The binder in this example covers a largely helical surface of a PilZ domain-containing protein from Oceanospirillaceae. Helices in the C-terminal part of this target present a patch of nonpolar side chains, interspersed with a few charged and polar ones. The binder is a nanobody (VHH) of 117 residues.

Target sequence: MRNQQRFIRHPDEIPLELQVVEAVCDSAHLSMPLGLLCRSAAMLATGQQVSISTGDLAHAAAITGKIEWCRAHLDHYELHIRFTSDEHAQRMRMFEQVCHIRRYRQWVQEQQGRSLSEDEAALEWIAKYAALFPSNNL

Starting nanobody: QLQLVESGGGLVQAGGSLRLSCTASGSTGYMGWFRQGPGKEREFVAVIYWDGRRLYYVDSVKGRFTISRDNAKNTLYLQMNSLKSEDTAVYYCAAGRNEGLFLLDYWGKGTRVTVSS

Every structure and outcome here is a computed prediction, with no affinity measurement to support it. Residues are numbered sequentially along each chain, not by an antibody scheme.

In the starting model, the nanobody's third complementarity-determining region (CDR3) lies across target Arg93, Met94, Gln97, Val98 and Ile101 and reaches Trp125 and Ile126. Binder Tyr30, Arg54 and Tyr56, together with the framework residues Phe34, Phe44, Val47 and Trp107, cover the target from Asp119 to Ala131. Each mutant is compared with the parent sequence, meaning the best design so far, and a substitution is carried forward only if it improves on that parent.

## Mutant 1: R54K

Binder Arg54, in CDR2, rests against target Asp119 and forms a salt bridge with it. Replacing it with lysine is predicted to be tolerated, with no clear gain. Lys54 makes the same contact and the same salt bridge, which suggests that either long, positively charged side chain can serve this carboxylate. The parent sequence keeps arginine.

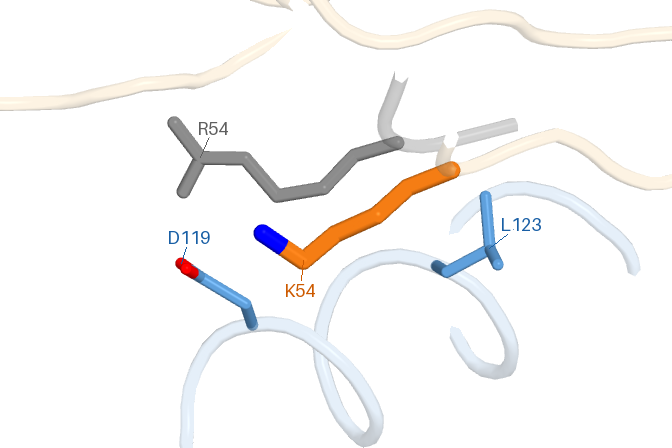
R54K is shown with the old side chain in gray, the new one in orange, and target Asp119 and Leu123 in blue. Dashes in these pictures mark polar contacts in a single prediction; only those that persist from model to model count as bonds in the text.

## Mutant 2: D105N

In CDR3, binder Asp105 forms a salt bridge with target Arg93 and a hydrogen bond with target Gln97. Its neutral counterpart, asparagine, is expected to enhance affinity.

Asn105 hydrogen bonds to both of those residues and also touches target Met94, while binder Phe34 gains a contact with target Ala130. An amide can both donate and accept hydrogen bonds and is easier to remove from water than a carboxylate, which in this parent may offset the lost salt bridge. D105N enters the parent sequence.

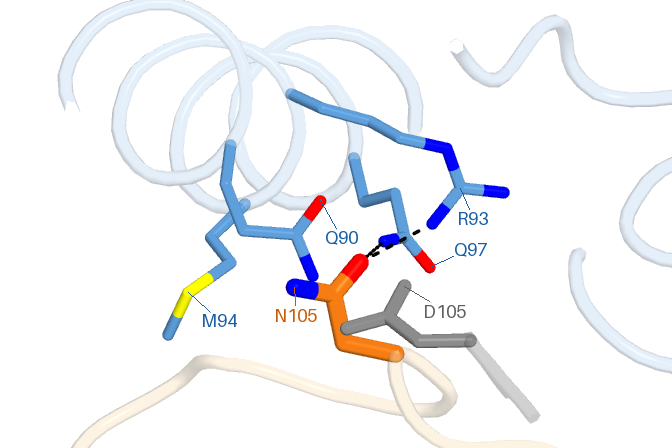
D105N is shown with target Gln90, Arg93, Met94 and Gln97.

## Mutant 3: L104Y

The neighboring CDR3 residue, Leu104, lies against target Ile126. Tyrosine in its place is predicted to be severely damaging. The nanobody can no longer be placed on the target with confidence, so there are no reliable new contacts to examine. One possibility is that the site needs the shape and nonpolar surface of leucine, which a long, flat phenol does not reproduce.

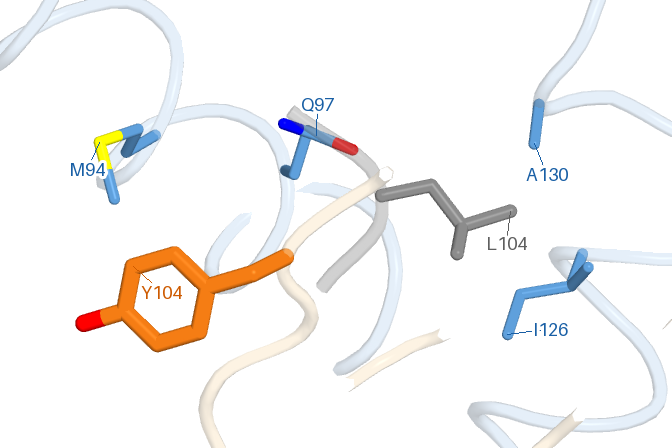
L104Y is shown with target Met94, Gln97, Ile126 and Ala130.

## Mutant 4: V47L

Binder Val47 is a framework residue that touches target Leu123 and Ile126 in the current parent. Leucine, larger by one carbon, is expected to reduce affinity sharply.

Leu47 reaches the same two residues, but three contacts disappear elsewhere: binder Phe34 with target Ala130, binder Phe44 with target Ile126, and binder Phe102 with target Met94. The longer side chain may prop the surfaces apart. A substitution can thus preserve its own contacts while costing others across the interface.

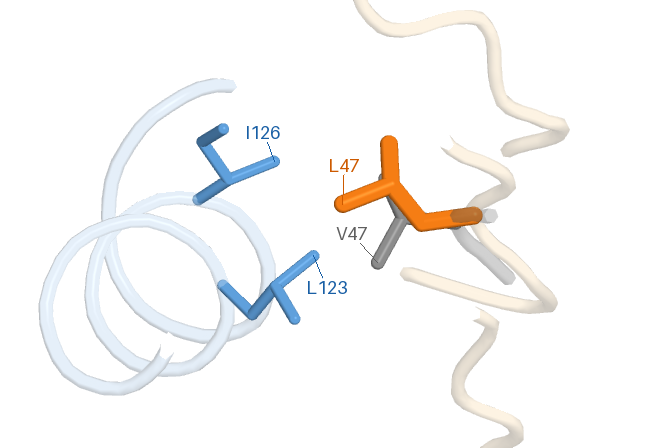
V47L is shown with target Leu123 and Ile126.

## Mutant 5: V47A

Alanine removes two carbons from binder Val47, where it meets target Leu123 and Ile126. The substitution is predicted to be damaging, though less so than leucine.

Ala47 only grazes the two target residues. Binder Tyr49 and Leu103 pick up contacts with target Asp119 and Val98, respectively, but binder Phe102 loses target Met94. With both a larger and a smaller side chain disfavored, valine appears to match the available space, and it stays.

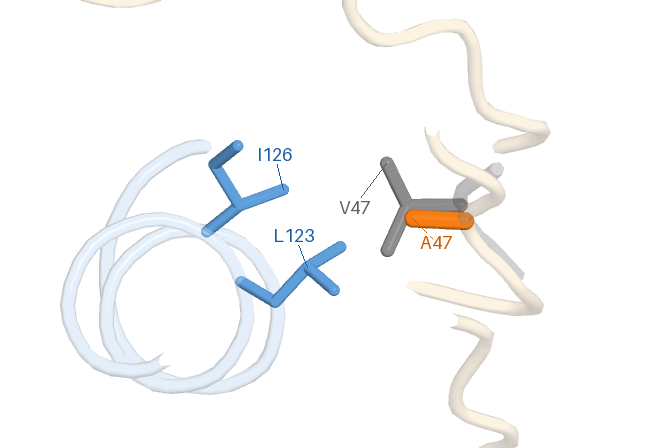
V47A is shown with target Leu123 and Ile126.

## Mutant 6: Y30F

Binder Tyr30, in CDR1, lays its ring against target Leu123 and Ile126 and hydrogen bonds to target Asp119. Removing its hydroxyl is expected to leave affinity about the same. Phe30 lacks the hydrogen bond, but keeps both nonpolar contacts and adds target Ala122. The ring therefore seems to supply most of what this position contributes. With no advantage to the change, tyrosine remains.

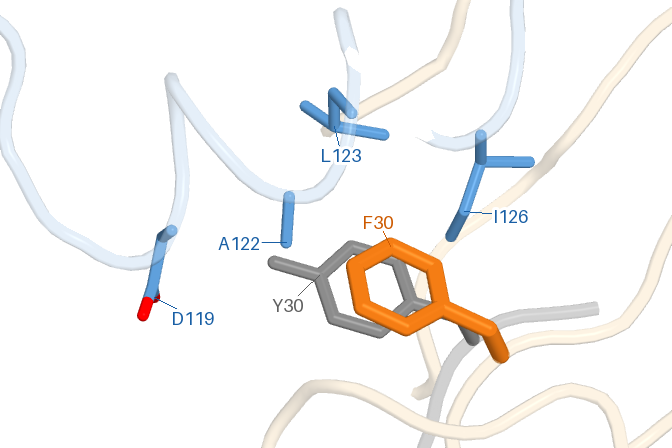
Y30F is shown with target Asp119, Ala122, Leu123 and Ile126.

## Mutant 7: L104Q

This substitution puts a flexible, polar glutamine where binder Leu104 meets target Ile126. It is expected to reduce affinity greatly, and the modelling yields no dependable arrangement of the complex. Glutamine is close to leucine in volume, so excess bulk is an unlikely cause. More plausibly, an amide is a poor partner for an isoleucine side chain, which offers it no hydrogen bonds.

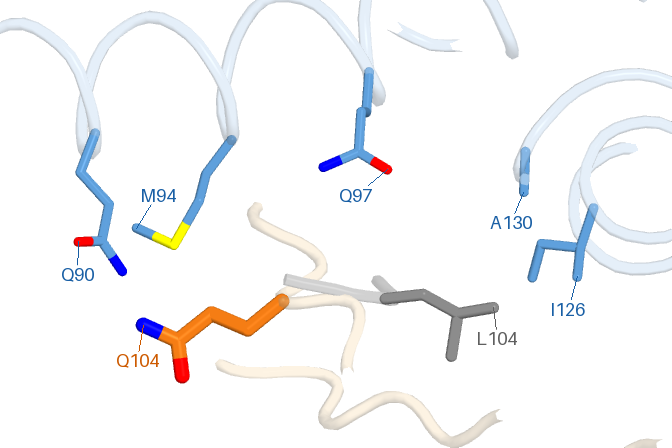
L104Q is shown with target Gln90, Met94, Gln97, Ile126 and Ala130.

## Mutant 8: L101W

Binder Leu101, also in CDR3, contacts target Val98 and Glu118. The much larger tryptophan is predicted to be tolerated, without improving on the parent sequence. Trp101 keeps target Val98 and exchanges target Glu118 for His59. That an indole fits at no apparent cost suggests there is open space around this position. Leucine is retained.

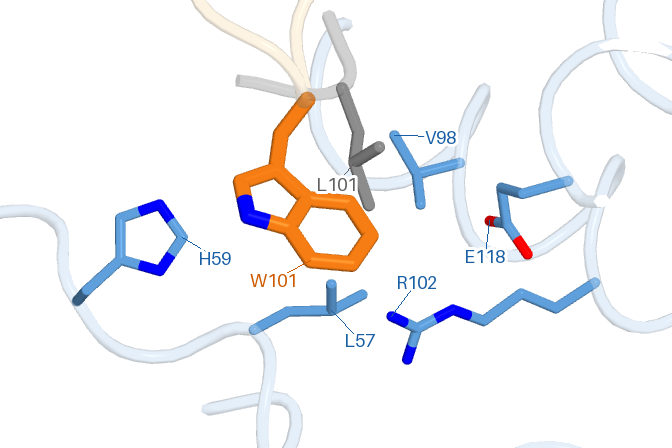
L101W is shown with target Leu57, His59, Val98, Arg102 and Glu118.

## Mutant 9: L103F

In the current parent, the CDR3 residue Leu103 touches only target Ile101. Changing it to phenylalanine is expected to reduce affinity.

Phe103 contacts target Gln97, Val98 and Ile101 and adds a backbone hydrogen bond to Gln97. These contacts do not explain the loss. The ring may be awkward for the loop to accommodate, but in any case a residue that touches more of the target does not necessarily make a better design.

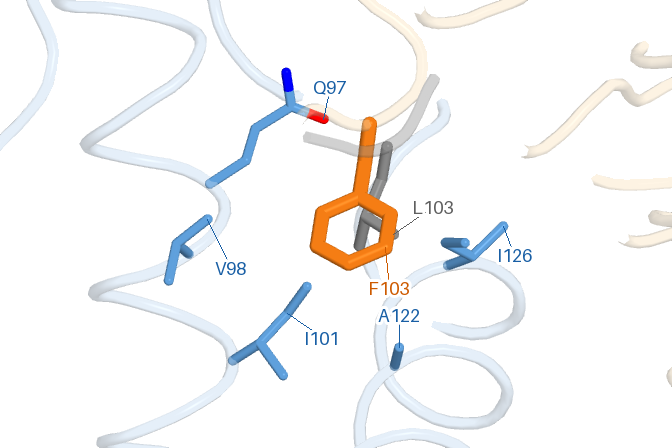
L103F is shown with target Gln97, Val98, Ile101, Ala122 and Ile126.

## Mutant 10: Y30N

Asparagine puts a short polar side chain in place of binder Tyr30, which hydrogen bonds to target Asp119 and covers target Leu123 and Ile126. The effect is predicted to be highly damaging.

Asn30 makes no consistent contact with the target. Binder Phe102 gains target Ile126, but binder Phe44 loses it, and binder Val47 loses both Leu123 and Ile126 of the target. The aromatic ring probably helps seat the nearby framework against this helix.

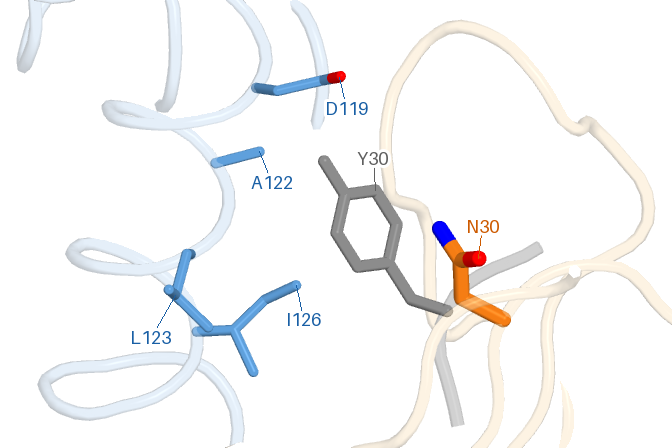
Y30N is shown with target Asp119, Ala122, Leu123 and Ile126.

## Mutant 11: L101F

Phenylalanine now replaces binder Leu101, beside target Val98 and Glu118. Little change in affinity is expected. Of those two contacts, Phe101 keeps only Val98. Binder Leu103 also reaches that residue, while binder Phe102 loses target Met94. Together with the tryptophan mutant, this suggests that position 101 accepts several large hydrophobic side chains about equally. The parent sequence is unchanged.

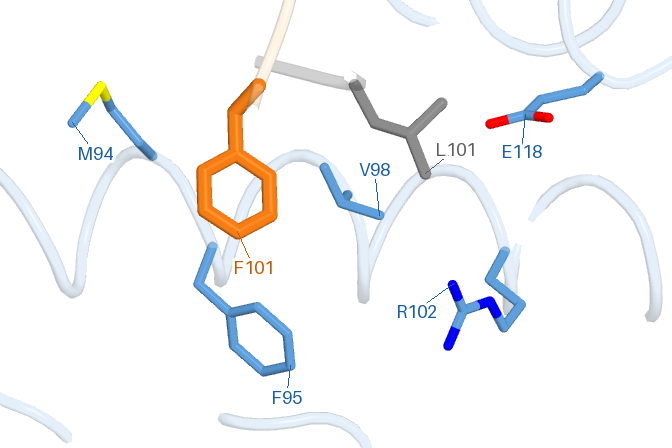
L101F is shown with target Met94, Phe95, Val98, Arg102 and Glu118.

## Mutant 12: L104F

Here binder Leu104, the partner of target Ile126, becomes phenylalanine, an aromatic residue with no polar side-chain group. This is predicted to be strongly damaging, and no trustworthy binding orientation emerges.

The hydroxyl alone is therefore unlikely to explain the tyrosine result. Phenylalanine preserves hydrophobicity and glutamine roughly preserves size, yet neither stands in for leucine. The site appears to need both properties together.

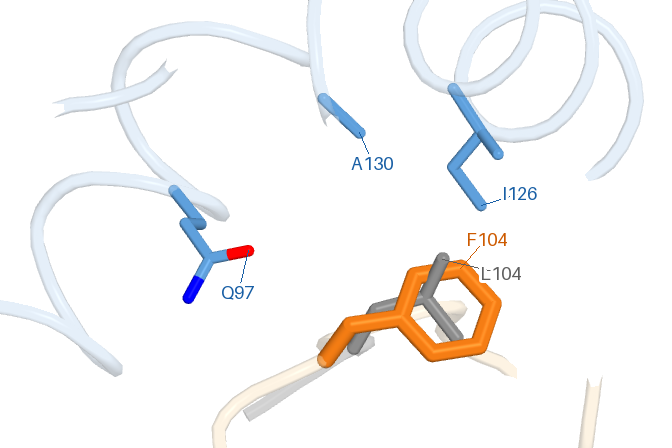
L104F is shown with target Gln97, Ile126 and Ala130.

## Mutant 13: L103V

Binder Leu103, in contact with target Ile101, is shortened to the β-branched valine. The substitution is predicted to be advantageous.

Val103 lies against target Gln97 and Val98 instead. Its neighbors adjust as well: binder Leu101 leaves target Val98, and binder Phe102 trades target Met94 for Glu118. Since phenylalanine has the opposite effect, a compact side chain here may let CDR3 settle more comfortably against the helix. The parent sequence becomes D105N+L103V.

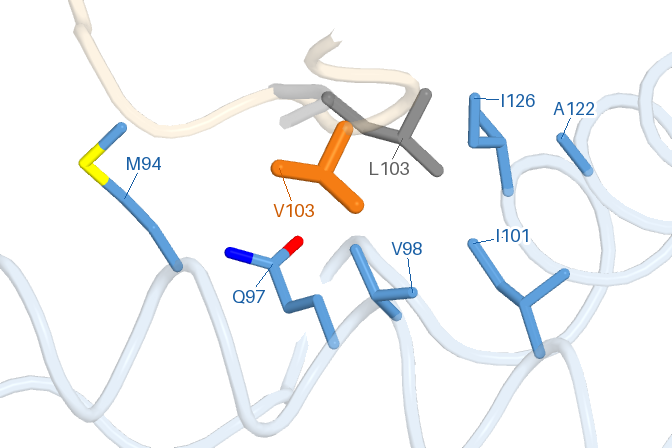
L103V is shown with target Met94, Gln97, Val98, Ile101, Ala122 and Ile126.

## Mutant 14: Y30S

In the new parent, binder Tyr30 hydrogen bonds to both the side chain and the backbone of target Asp119, and touches target Ala122, Leu123 and Ile126. Serine at this position is expected to reduce affinity by a wide margin.

Ser30 has no lasting hold on the target. Although binder Asn105 gains a hydrogen bond to the backbone of target Gln90, binder Val47, Phe102 and Val103 lose target Leu123, Glu118 and Val98, respectively. A hydroxyl on so short a side chain apparently cannot make up for the reach and surface of the ring.

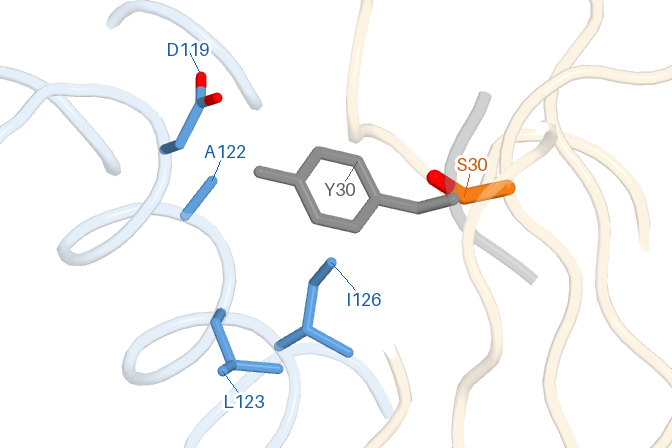
Y30S is shown with target Asp119, Ala122, Leu123 and Ile126.

## Mutant 15: N105D

Binder Asn105 now hydrogen bonds to target Arg93 and Gln97, has a backbone hydrogen bond with target Gln90, and touches target Met94. Restoring the original aspartate is expected to enhance affinity.

Asp105 gives up those contacts for a salt bridge with target Arg93, and the nanobody shifts on the surface. The backbones of binder Gly100 and Phe102 gain hydrogen bonds to target Gln97, and binder Tyr56 reaches target Glu124. Binder Tyr30 loses target Ala122 and its bond to the Asp119 backbone, while binder Phe34 loses target Ala130.

Asparagine is thus favored alongside binder Leu103, and aspartate alongside Val103. The two positions seem to be coupled, perhaps because valine allows a placement that combines the salt bridge with the backbone hydrogen bonds. The reversion is kept, leaving L103V as the only substitution in the parent sequence.

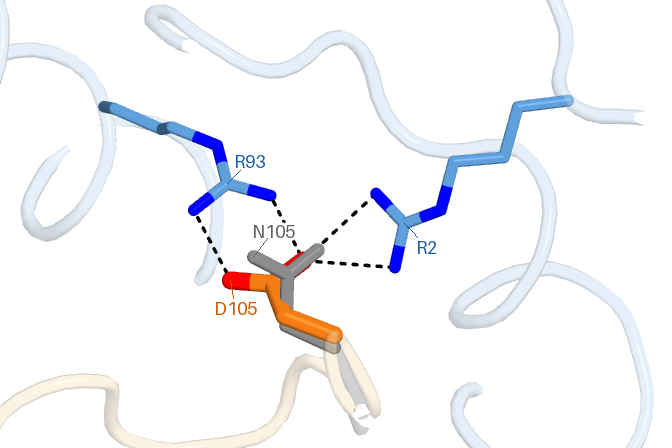
N105D is shown with target Arg2 and Arg93, with the old binder laid onto the new pose.

## Mutant 16: Y49H

Binder Tyr49, in CDR2, makes no persistent contact with the target. Histidine in its place is predicted to be damaging. His49 touches target Asp119 and hydrogen bonds to it, but binder Gly100 loses its backbone bond to target Gln97, and binder Val103 loses a contact with target Arg93. The local gain may come at the expense of the seating of CDR3, and tyrosine stays.

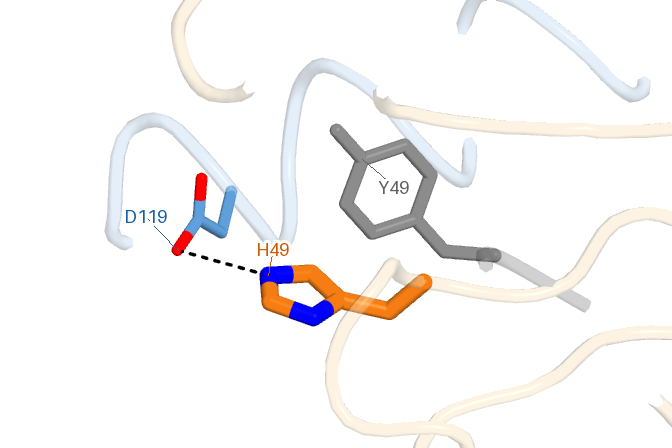
Y49H is shown with target Asp119.

## Mutant 17: Y30L

Leucine offers a nonpolar but nonaromatic replacement for binder Tyr30, which in this parent rests on target Leu123 and Ile126. A large reduction in affinity is expected. Leu30 only brushes target Ile126, and the nanobody adopts a different placement. Of the four replacements at this position, only phenylalanine is tolerated in the predictions, which points to a need for the ring rather than for hydrophobicity alone.

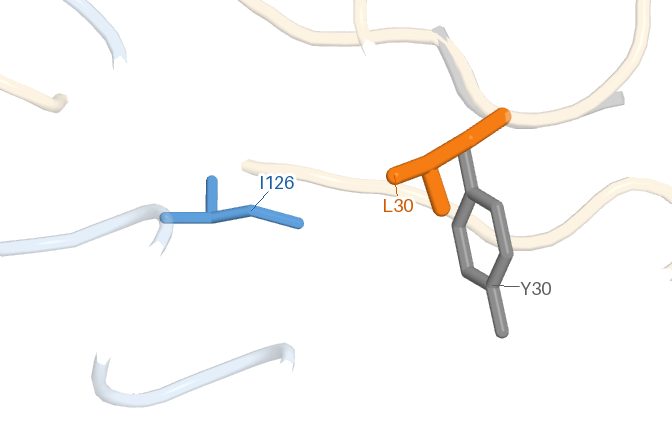
Y30L is shown with target Ile126, with the old binder laid onto the new pose.

## Mutant 18: Y56F

Binder Tyr56, at the far end of CDR2, lies along target Leu123, Glu124 and Ala127. Removing its hydroxyl is predicted to be severely damaging.

Phe56 keeps all three contacts, so the local packing does not account for the result. Farther away, binder Gly100 loses its backbone bond to target Gln97 and binder Val103 loses target Arg93, which hints at an indirect effect on CDR3. The same chemical change is about neutral at position 30, so each tyrosine has to be judged in its own setting.

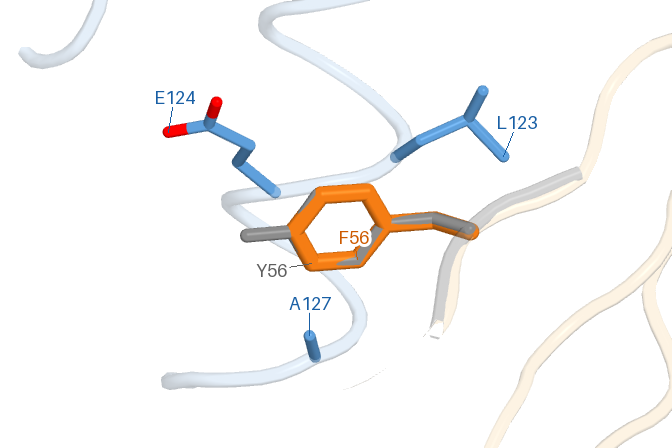
Y56F is shown with target Leu123, Glu124 and Ala127.

## What the target asks of a binder

The best design overall differs from the starting nanobody by L103V alone. That substitution is expected to enhance affinity greatly over the start, although the modelled interface carries only moderate confidence.

Final nanobody: QLQLVESGGGLVQAGGSLRLSCTASGSTGYMGWFRQGPGKEREFVAVIYWDGRRLYYVDSVKGRFTISRDNAKNTLYLQMNSLKSEDTAVYYCAAGRNEGLFVLDYWGKGTRVTVSS

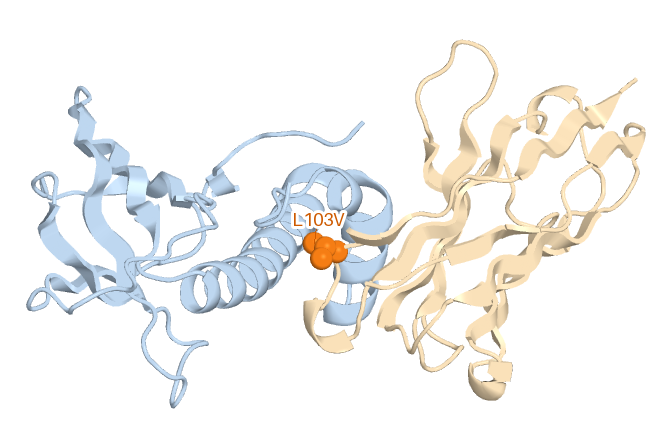
The whole final complex is shown with the target in pale blue, the binder in pale orange, and the side chain introduced by L103V as orange spheres.

The predictions favor a closely fitted nonpolar cover over target Leu123, Ile126 and Ala127. On the binder, this calls for an aromatic ring at position 30, leucine at 104 and tyrosine at 56, with valine preferred at 47 in the parent where it is varied. Binder Phe44, Phe102 and Trp107 add further contacts, though no mutant tests them.

In CDR3, the predictions favor a compact valine at 103, with the backbones of binder Gly100, Phe102 and Val103 hydrogen bonding to target Gln97. Two salt bridges complete the interface. Target Asp119 pairs with arginine or lysine at binder position 54, and target Arg93 with aspartate at 105, which is preferred to asparagine once Val103 is present. Binder position 101 appears permissive, accepting leucine, phenylalanine or tryptophan.

The binder changes that the predictions disfavor are losing the ring at 30, placing an aromatic residue or glutamine at 104, enlarging or shrinking Val47, removing the hydroxyl of Tyr56, and introducing phenylalanine at 103 or histidine at 49. The last two add local contacts and still lower the predicted affinity, so on this surface the fit of the whole interface seems to matter more than the contacts any one side chain gains.